User: The target is the thiosulfate sulfurtransferase GlpE from Pseudomonadota.

Target sequence: MNNPPMYKEIEAEAAAKLITDSRVTIVDIRDTDAYQAGHLESAIQLNDSTLSEFLDQTSRENTLLVYCYHGISSAGAASFFIDQGFDDVSHIVGGFQAWKDRDLPTT

Starting nanobody, numbered sequentially along the chain: EVQLVESGGGVVQPGGSLRLSCVASRIDVGEYTMAWYRQTPGNQRDWLATIFHYGMTAYADSVKGRFTVSRDNAKNTVYLQMNSLRPEDTALYYCRDFNRNYWGQGTLVTVSS

Predicted structure:
Amino acid sequence: MNNPPMYKEIEAEAAAKLITDSRVTIVDIRDTDAYQAGHLESAIQLNDSTLSEFLDQTSRENTLLVYCYHGISSAGAASFFIDQGFDDVSHIVGGFQAWKDRDLPTT
Amino acid sequence: EVQLVESGGGVVQPGGSLRLSCVASRIDVGEYTMAWYRQTPGNQRDWLATIFHYGMTAYADSVKGRFTVSRDNAKNTVYLQMNSLRPEDTALYYCRDFNRNYWGQGTLVTVSS
């Protein structure tokens, strides 16, 4: 069954503009070492200890922006969040690598 | 052209264990977000467990502590270890690829005394 994806694919610069223009919950699904080495400002790292609580506490009407290293696993994660009831989910094409390649801000 | 093939279903007594397998072709399960669902007659598929690229897992409350999702990248296979099985776990179990939204054909698990 070929359904169109319900999440949005956006480039790193468009993601930066989205963050500036709106309230966005930013989700980093990379491992802890990667997150600590550099991440998008205000990004919430999801891992085994935080994911259940995140799902319980986060309004399904929140705009989510999900990213990983290279944009592959974040597409699957975005699809997962749509399945969990989030209405507005985007992921960054090319992931954190693309973000860094464009010299966008990290913390 | 992606195919997901579940196996390992069968008949088991309450309290027993089964391990389900989902063998994938044309994708690398180690790079994809994979999940298990189940379906009883007359109902929609219920999400059970997800395993993400970096090994993070999520579970539905109904199976937390009893079911474990894992994978073996060398065999391109995702597993669902089911312990402490109950009659209400009787269902057709499906593997799902969230990246391309493909489903397997399902494997039947029957828990009865």

Model: All structures and binding effects discussed here are inferred by computation, not observed in experiments.

User: What happens in the first round, with the nanobody's Asn99 to Leu in CDR3?

Model: The change is predicted to diminish binding sharply. Asn99 hydrogen-bonds to the backbone of the target's Ile72, whereas the Leu variant cannot be placed reliably on the target. Leucine is similar in size but has no polar group, so that bond may be an important anchor. The starting design remains the current lead.

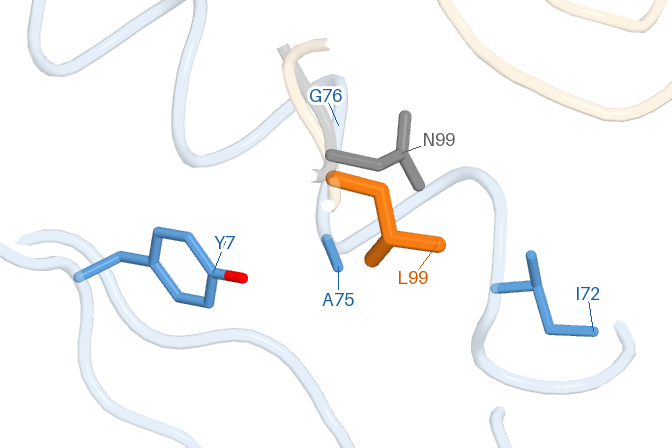
Asn99 to Leu near the target's Ile72, Ala75 and Gly76, with the old side chain in gray, the new one in orange and target residues in blue. Throughout, dashed lines are the polar contacts of just the one model drawn; the text follows the consensus of the predictions, so the two can differ.

User: What about its neighbor, Phe98 to Leu?

Model: Predicted binding is unchanged. Phe98 lies against the target's Gly76, Ser79, Phe80 and Asp83, and its backbone hydrogen-bonds to Ser79. Leucine preserves all of this except the Asp83 contact, while the binder's Phe52 loses touch with the target's Leu51. A smaller hydrophobic group seems adequate, but Phe98 stays.

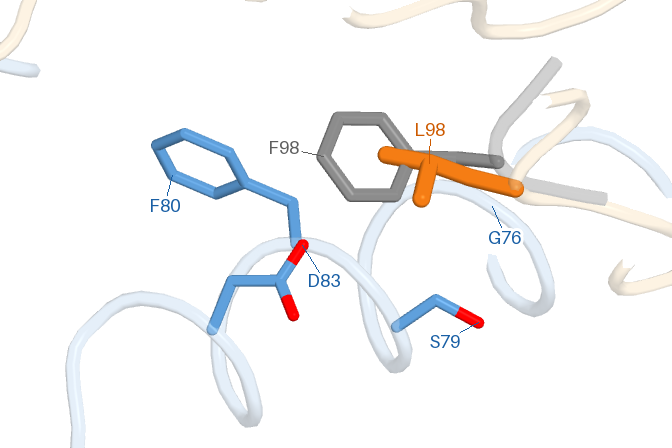
Phe98 to Leu beside the target's Gly76, Ser79, Phe80 and Asp83.

User: And Met56 to Tyr, in CDR2?

Model: This is computed to be strongly unfavorable. Met56 nestles among the target's Leu46, Asn47, Asp48 and Leu51, and with tyrosine no dependable binding arrangement emerges. A flexible methionine can probably follow this surface in a way that a broad, rigid ring cannot, so Met56 is retained.

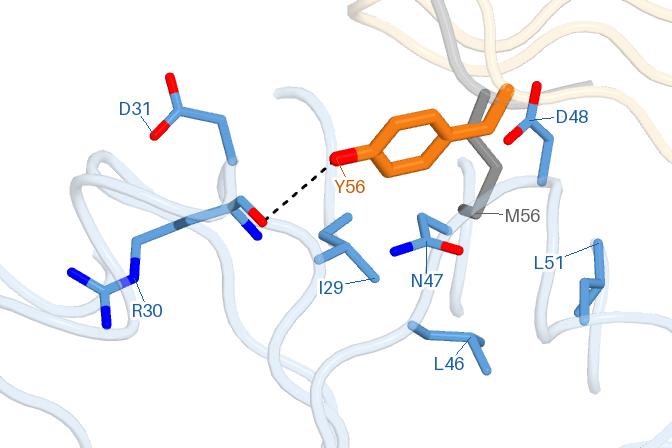
Met56 to Tyr, with target residues including Leu46, Asn47, Asp48 and Leu51.

User: How does His53 to Pro fare, in the same loop?

Model: It is predicted to boost binding, and the variant becomes the current lead. Histidine and proline both rest against the target's Ser73, so the contacts don't explain the gain. Proline restricts the backbone and may help hold CDR2 in a shape suited to the target.

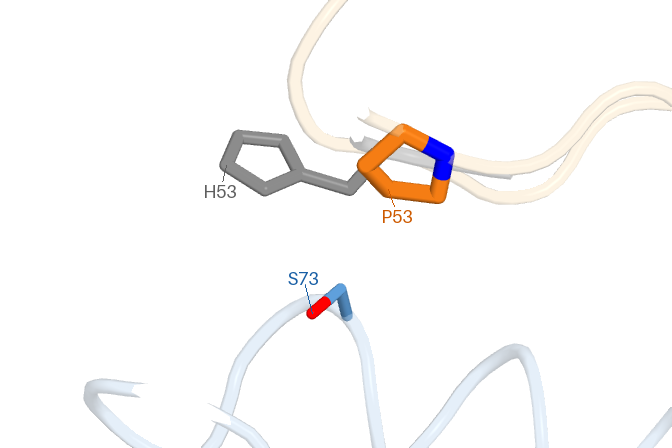
His53 to Pro next to the target's Ser73.

User: What does Tyr54 to Leu do, right beside that proline?

Model: The variant is predicted to bind more tightly. In the current lead, Tyr54 leans on the target's Tyr69, while leucine settles against the target's Arg30 and Asp31. The shorter, branched side chain may fit better along the nonpolar portions of these charged residues. Leu54 is carried forward with Pro53.

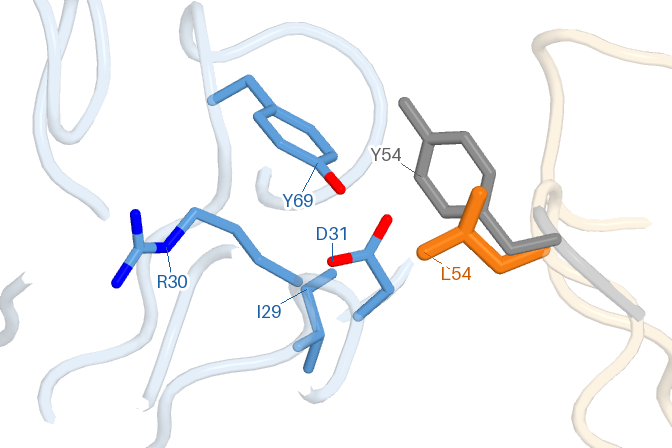
Tyr54 to Leu among the target's Ile29, Arg30, Asp31 and Tyr69.

User: Back in CDR3, what comes of Phe98 to Gln?

Model: Predicted binding is greatly reduced. Glutamine keeps the backbone bond to the target's Ser79, still meets Phe80 and adds a hydrogen bond to Asp83, but it gives up the snug fit against Gly76 and Ser79. New contacts elsewhere, such as the binder's Tyr32 with the target's Ile72, don't make up for it. Since leucine is tolerated, hydrophobic cover appears to matter more here than an extra polar bond. Phe98 stays.

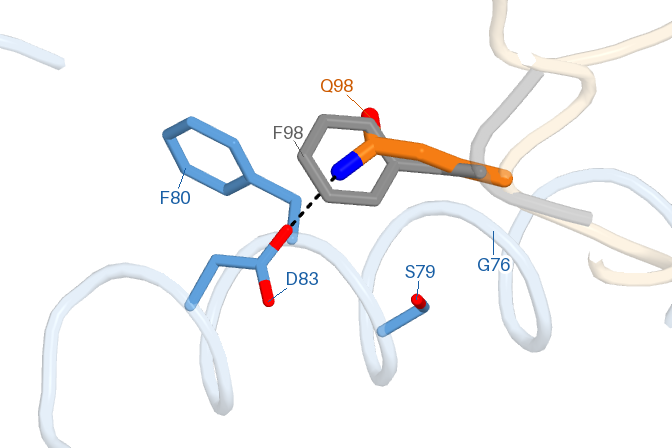
Phe98 to Gln with the target's Gly76, Ser79, Phe80 and Asp83.

User: Suppose Thr33 to Tyr in CDR1 comes together with Ala58 to Leu in CDR2?

Model: The pair is computed to be highly unfavorable and is dropped. Thr33 sits against the target's Gly76 and Ala58 against its Leu51, but the variant has no trustworthy modelled placement. Both replacements add bulk where small residues meet the target, so crowding is plausible, though either or both could be responsible.

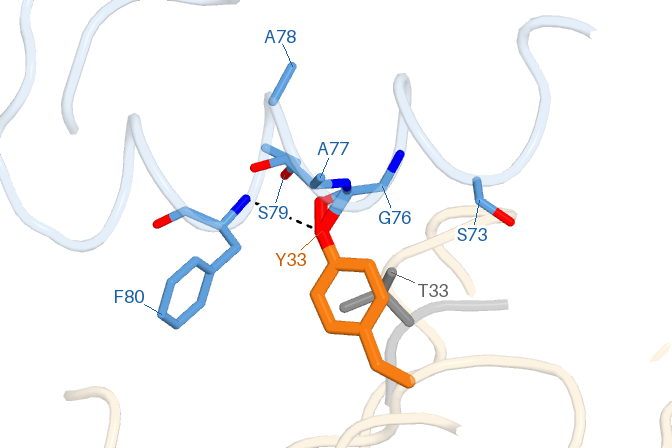
Thr33 to Tyr beside the target's Ser73, Gly76, Ala77 and Phe80.

User: What is the effect of Glu31 to Asp, in CDR1?

Model: This variant is predicted to bind more weakly. Glu31 only grazes the target's Ile72, and aspartate makes similarly faint contact with Ile72 and Ser73. The charge is the same and the side chain just one carbon shorter, so these contacts offer no clear explanation. Glu31 is kept.

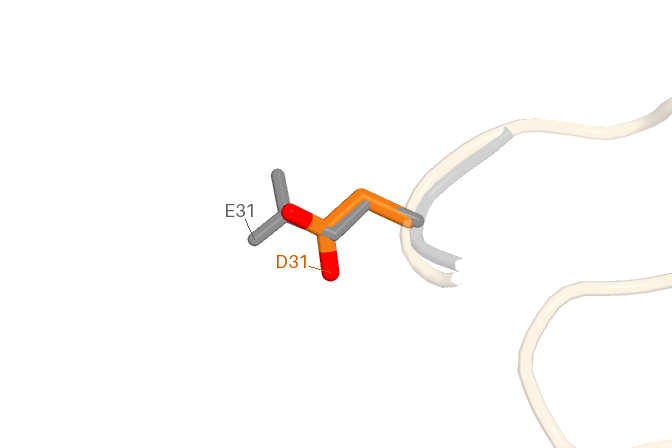
Glu31 to Asp, with no target residue close enough to be drawn.

User: How about Phe52 to Leu, in CDR2?

Model: Predicted binding is essentially unchanged. Phe52 fills the space by the target's Leu51, Ala77 and Phe80, whereas leucine just brushes Leu51 and Ala77. Meanwhile the binder's Met56 exchanges the target's Leu51 for Ile29. This hydrophobic patch seems able to accept a smaller nonpolar residue, but the current lead keeps Phe52.

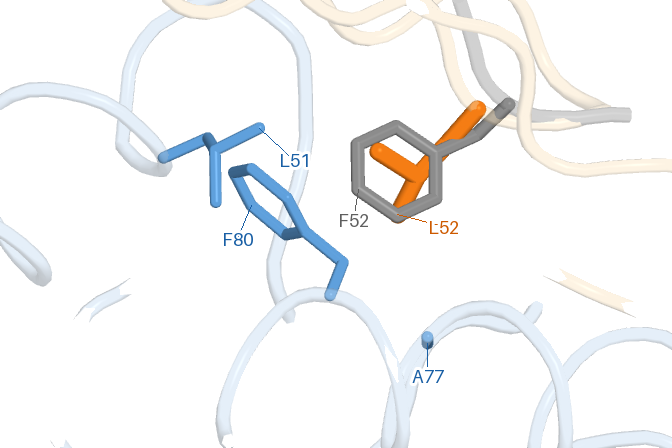
Phe52 to Leu facing the target's Leu51, Ala77 and Phe80.

User: What if Thr50 to Leu in CDR2 is combined with Phe98 to Leu?

Model: Together they are predicted to diminish binding, and neither is adopted. Leu50 touches the target's Phe80 as threonine does, and Leu98 again lacks the Asp83 contact, but the nanobody shifts. Its Tyr59 gains a backbone bond to the target's Asp48, while its Trp47, Phe52 and Leu54 part from the target's Gln84, Phe80 and Arg30, respectively. Leu98 alone is neutral in the starting design, which suggests that the bulk at 50, or the combination, disturbs the fit.

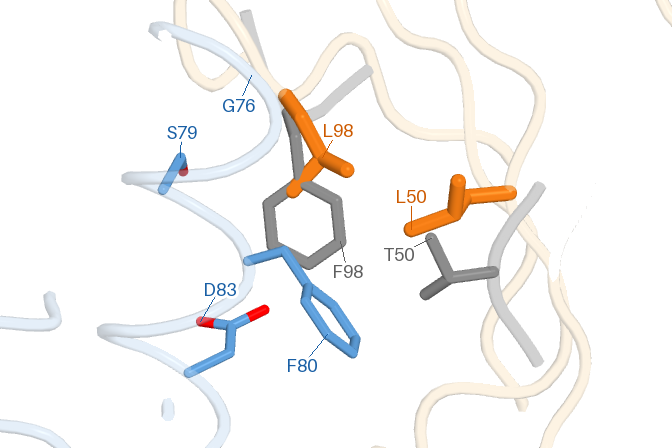
Thr50 to Leu and Phe98 to Leu around the target's Gly76, Ser79, Phe80 and Asp83.

User: And Phe52 to Leu along with Gly55 to Asp, both in CDR2?

Model: Predicted binding is improved, and both changes enter the current lead. Leu52 now sits against the target's Ala77 and Phe80, giving up phenylalanine's contact with Leu51, and the binder's Met56 gains the target's Ile29 and Asp48. Asp55, like glycine, merely skims the target's Asp48. Because Leu52 alone is neutral, replacing the flexible glycine may help the loop settle, either by itself or in concert with the leucine.

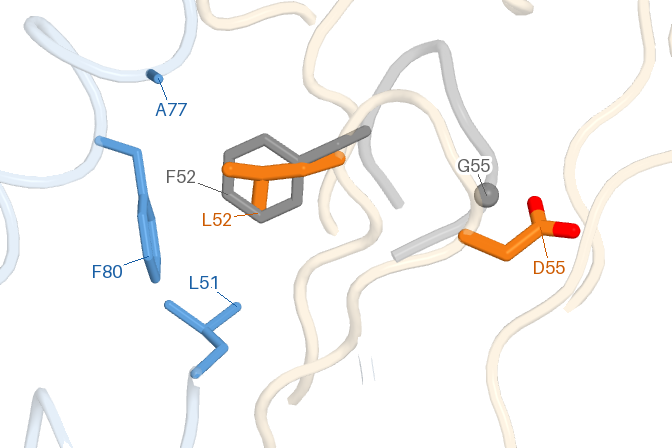
Phe52 to Leu and Gly55 to Asp, shown with the target's Leu51, Ala77 and Phe80.

User: Further along CDR2, what does Thr57 to Ile do?

Model: It leaves predicted binding about where it is. Thr57 hydrogen-bonds to the target's Asp48 through both backbone and side chain, while isoleucine loses those bonds and only lightly meets the target's Leu51. The binder's Met56 also loses Asp48, and its Ala58 loses Leu51. Why this costs so little is unclear, though exposed hydrogen bonds often add little because water competes for them. Thr57 remains.

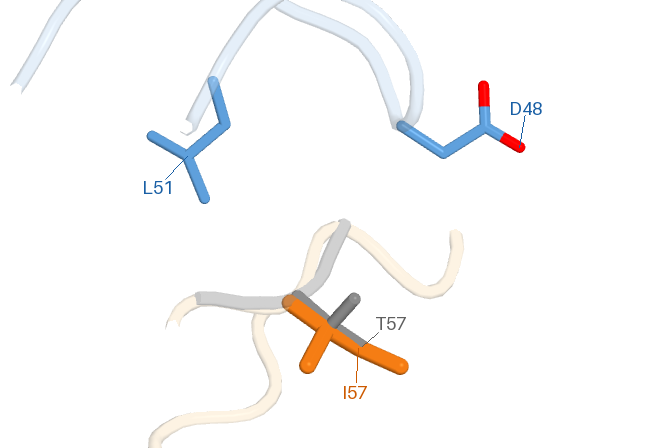
Thr57 to Ile near the target's Asp48 and Leu51.

User: What about Tyr102 to Phe, in CDR3?

Model: The change is computed to be neutral and is not taken up. Tyr102 touches and hydrogen-bonds to Asn2, near the start of the target chain. Phenylalanine lacks the hydroxyl and makes no lasting contact, so that interaction probably contributes little.

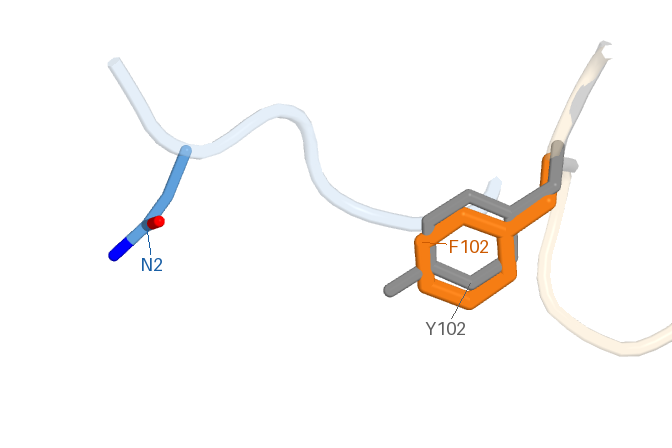
Tyr102 to Phe by the target's Asn2.

User: And Tyr102 to Arg?

Model: Predicted binding is again unchanged. Arginine also loses the target's Asn2 and finds no consistent partner. With both a nonpolar ring and a positive charge tolerated, this position looks peripheral. The current lead keeps Tyr102.

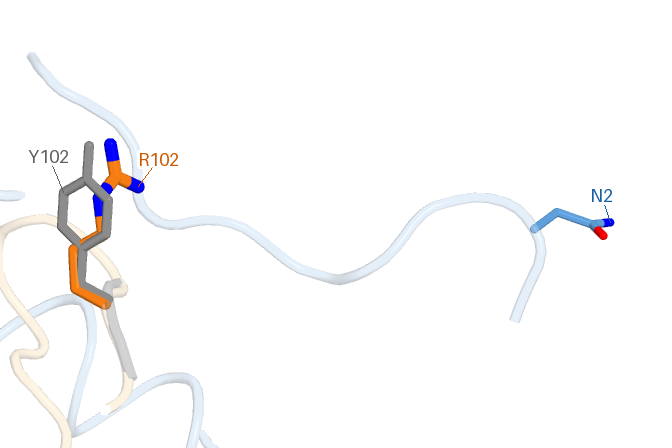
Tyr102 to Arg by the target's Asn2.

User: How does Leu52 to Gln turn out, in CDR2?

Model: The variant is predicted to bind far more weakly. Leu52 lies against the target's Ala77 and Phe80, and with glutamine the position of the nanobody becomes uncertain. Phenylalanine and leucine both suit this site, so the likely problem is burying a polar amide against a nonpolar surface. Leu52 stays.

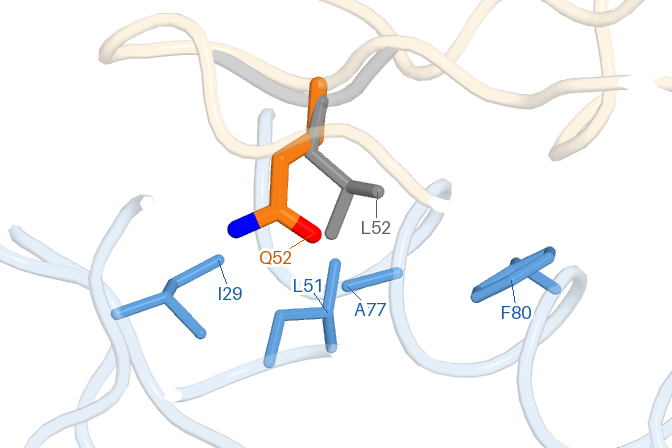
Leu52 to Gln, with the variant laid onto the earlier design's pose, near the target's Ile29, Leu51, Ala77 and Phe80.

User: What follows from Phe98 to Arg?

Model: Predicted binding is reduced by a wide margin. Arginine forms a salt bridge with the target's Asp83 and keeps the Ser79 contacts, but no longer covers Gly76 or Phe80. The binder's Trp47 comes away from the target's Phe80 and Gln84, and its Ala58 trades the target's Leu51 for Phe80. As with glutamine, a polar link to Asp83 seems a poor substitute for hydrophobic packing, and Phe98 is retained.

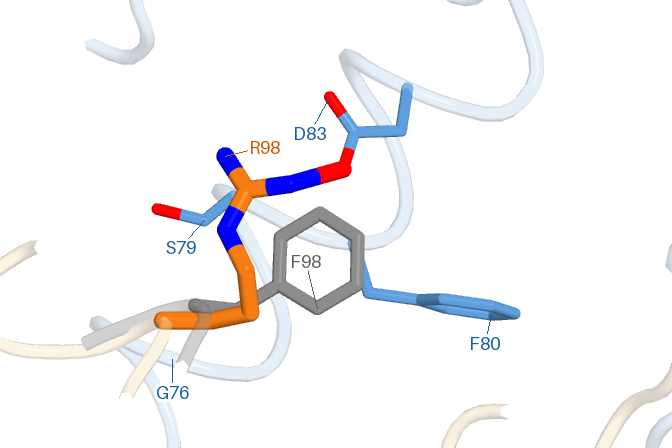
Phe98 to Arg against the target's Gly76, Ser79, Phe80 and Asp83.

User: And Asp55 to Arg, in CDR2?

Model: Predicted binding is effectively unchanged, so Asp55 stays. Both residues make only glancing contact with the target's Asp48. Since reversing the charge makes no difference, any benefit of replacing Gly55 more likely comes from loop shape than from electrostatics.

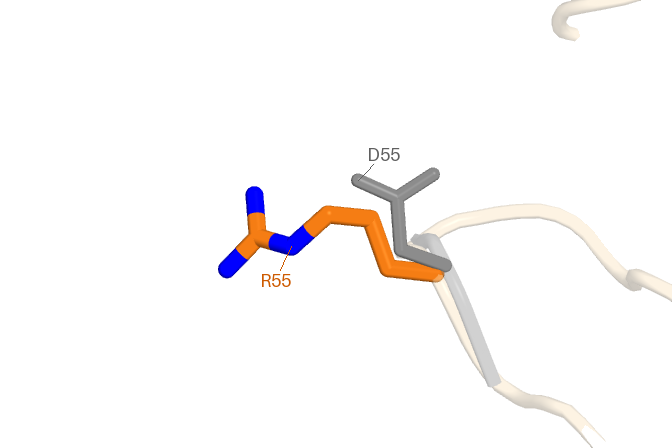
Asp55 to Arg, with no target residue near enough to be shown.

User: What happens with Ala58 to Arg plus Tyr102 to Trp?

Model: The pair is computed to be unfavorable and is not kept. Ala58 touches the target's Leu51, whereas arginine reaches its Leu55 and Phe80 and forms a salt bridge with its Asp56, but also approaches the like charge of its Arg60. Trp102 loses the target's Asn2. The binder's Glu31 gains a backbone bond to the target's Ser73, while its Trp47 loses Phe80 and Gln84. Given the tolerance at 102, Arg58 is the likelier cause, although it is never tried alone.

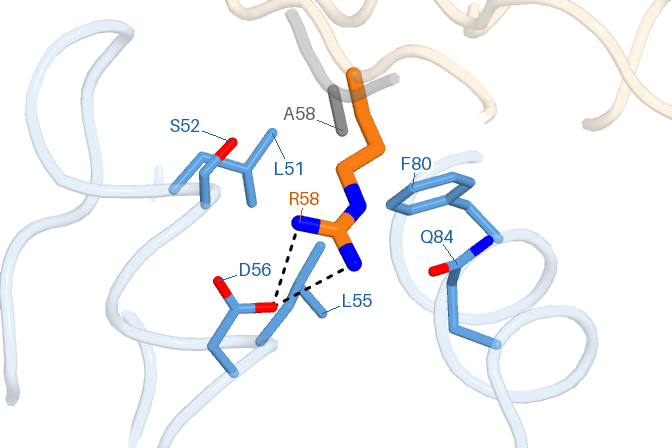
Ala58 to Arg among the target's Leu51, Leu55, Asp56 and Phe80.

User: Which design is best overall?

Model: It is the current lead, carrying Phe52 to Leu, His53 to Pro, Tyr54 to Leu and Gly55 to Asp, all in CDR2. It is predicted to bind much more tightly than the starting design, with a confidently modelled interface.

Its sequence is: EVQLVESGGGVVQPGGSLRLSCVASRIDVGEYTMAWYRQTPGNQRDWLATILPLDMTAYADSVKGRFTVSRDNAKNTVYLQMNSLRPEDTALYYCRDFNRNYWGQGTLVTVSS

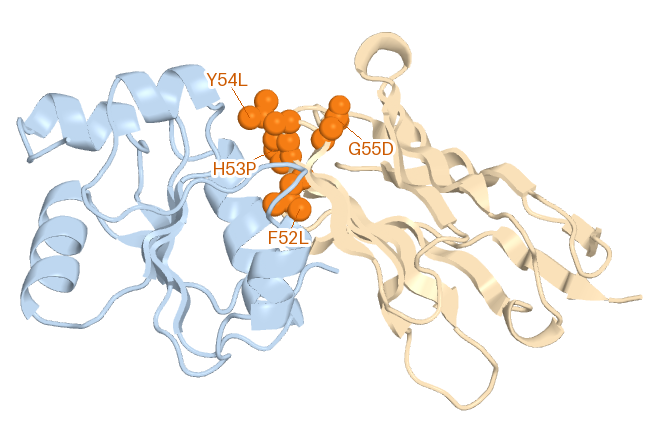
The whole final complex, with the target in pale blue, the binder in pale orange and the side chains that differ from the start as orange spheres.

User: What does this target want from a binder?

Model: The predictions favor hydrophobic cover of the target's helical face around Gly76, Ala77 and Phe80. That means Phe or Leu at binder positions 52 and 98, supported by Trp47 and the compact Thr50. Along the target's loops, they favor Leu54 against Arg30 and Asp31 and a flexible Met56 against Ile29 and Leu46 to Asp48. Pro53 and a residue such as Asp or Arg at 55 may help shape CDR2.

Among polar contacts, the predictions favor keeping the bond from the binder's Asn99 to the target's Ile72 backbone. The binder's Tyr37 and Arg96 engage the target's Asp83, though neither is varied. Positions 57 and 102 tolerate the single substitutions tried, while Glu is preferred to Asp at 31.

The predictions argue against polar or charged side chains at 52 and 98, even when one at 98 bonds to Asp83, and against tyrosine at 56 or leucine at 99. Extra bulk at 33, 50 and 58 also looks risky, though that evidence comes only from paired changes.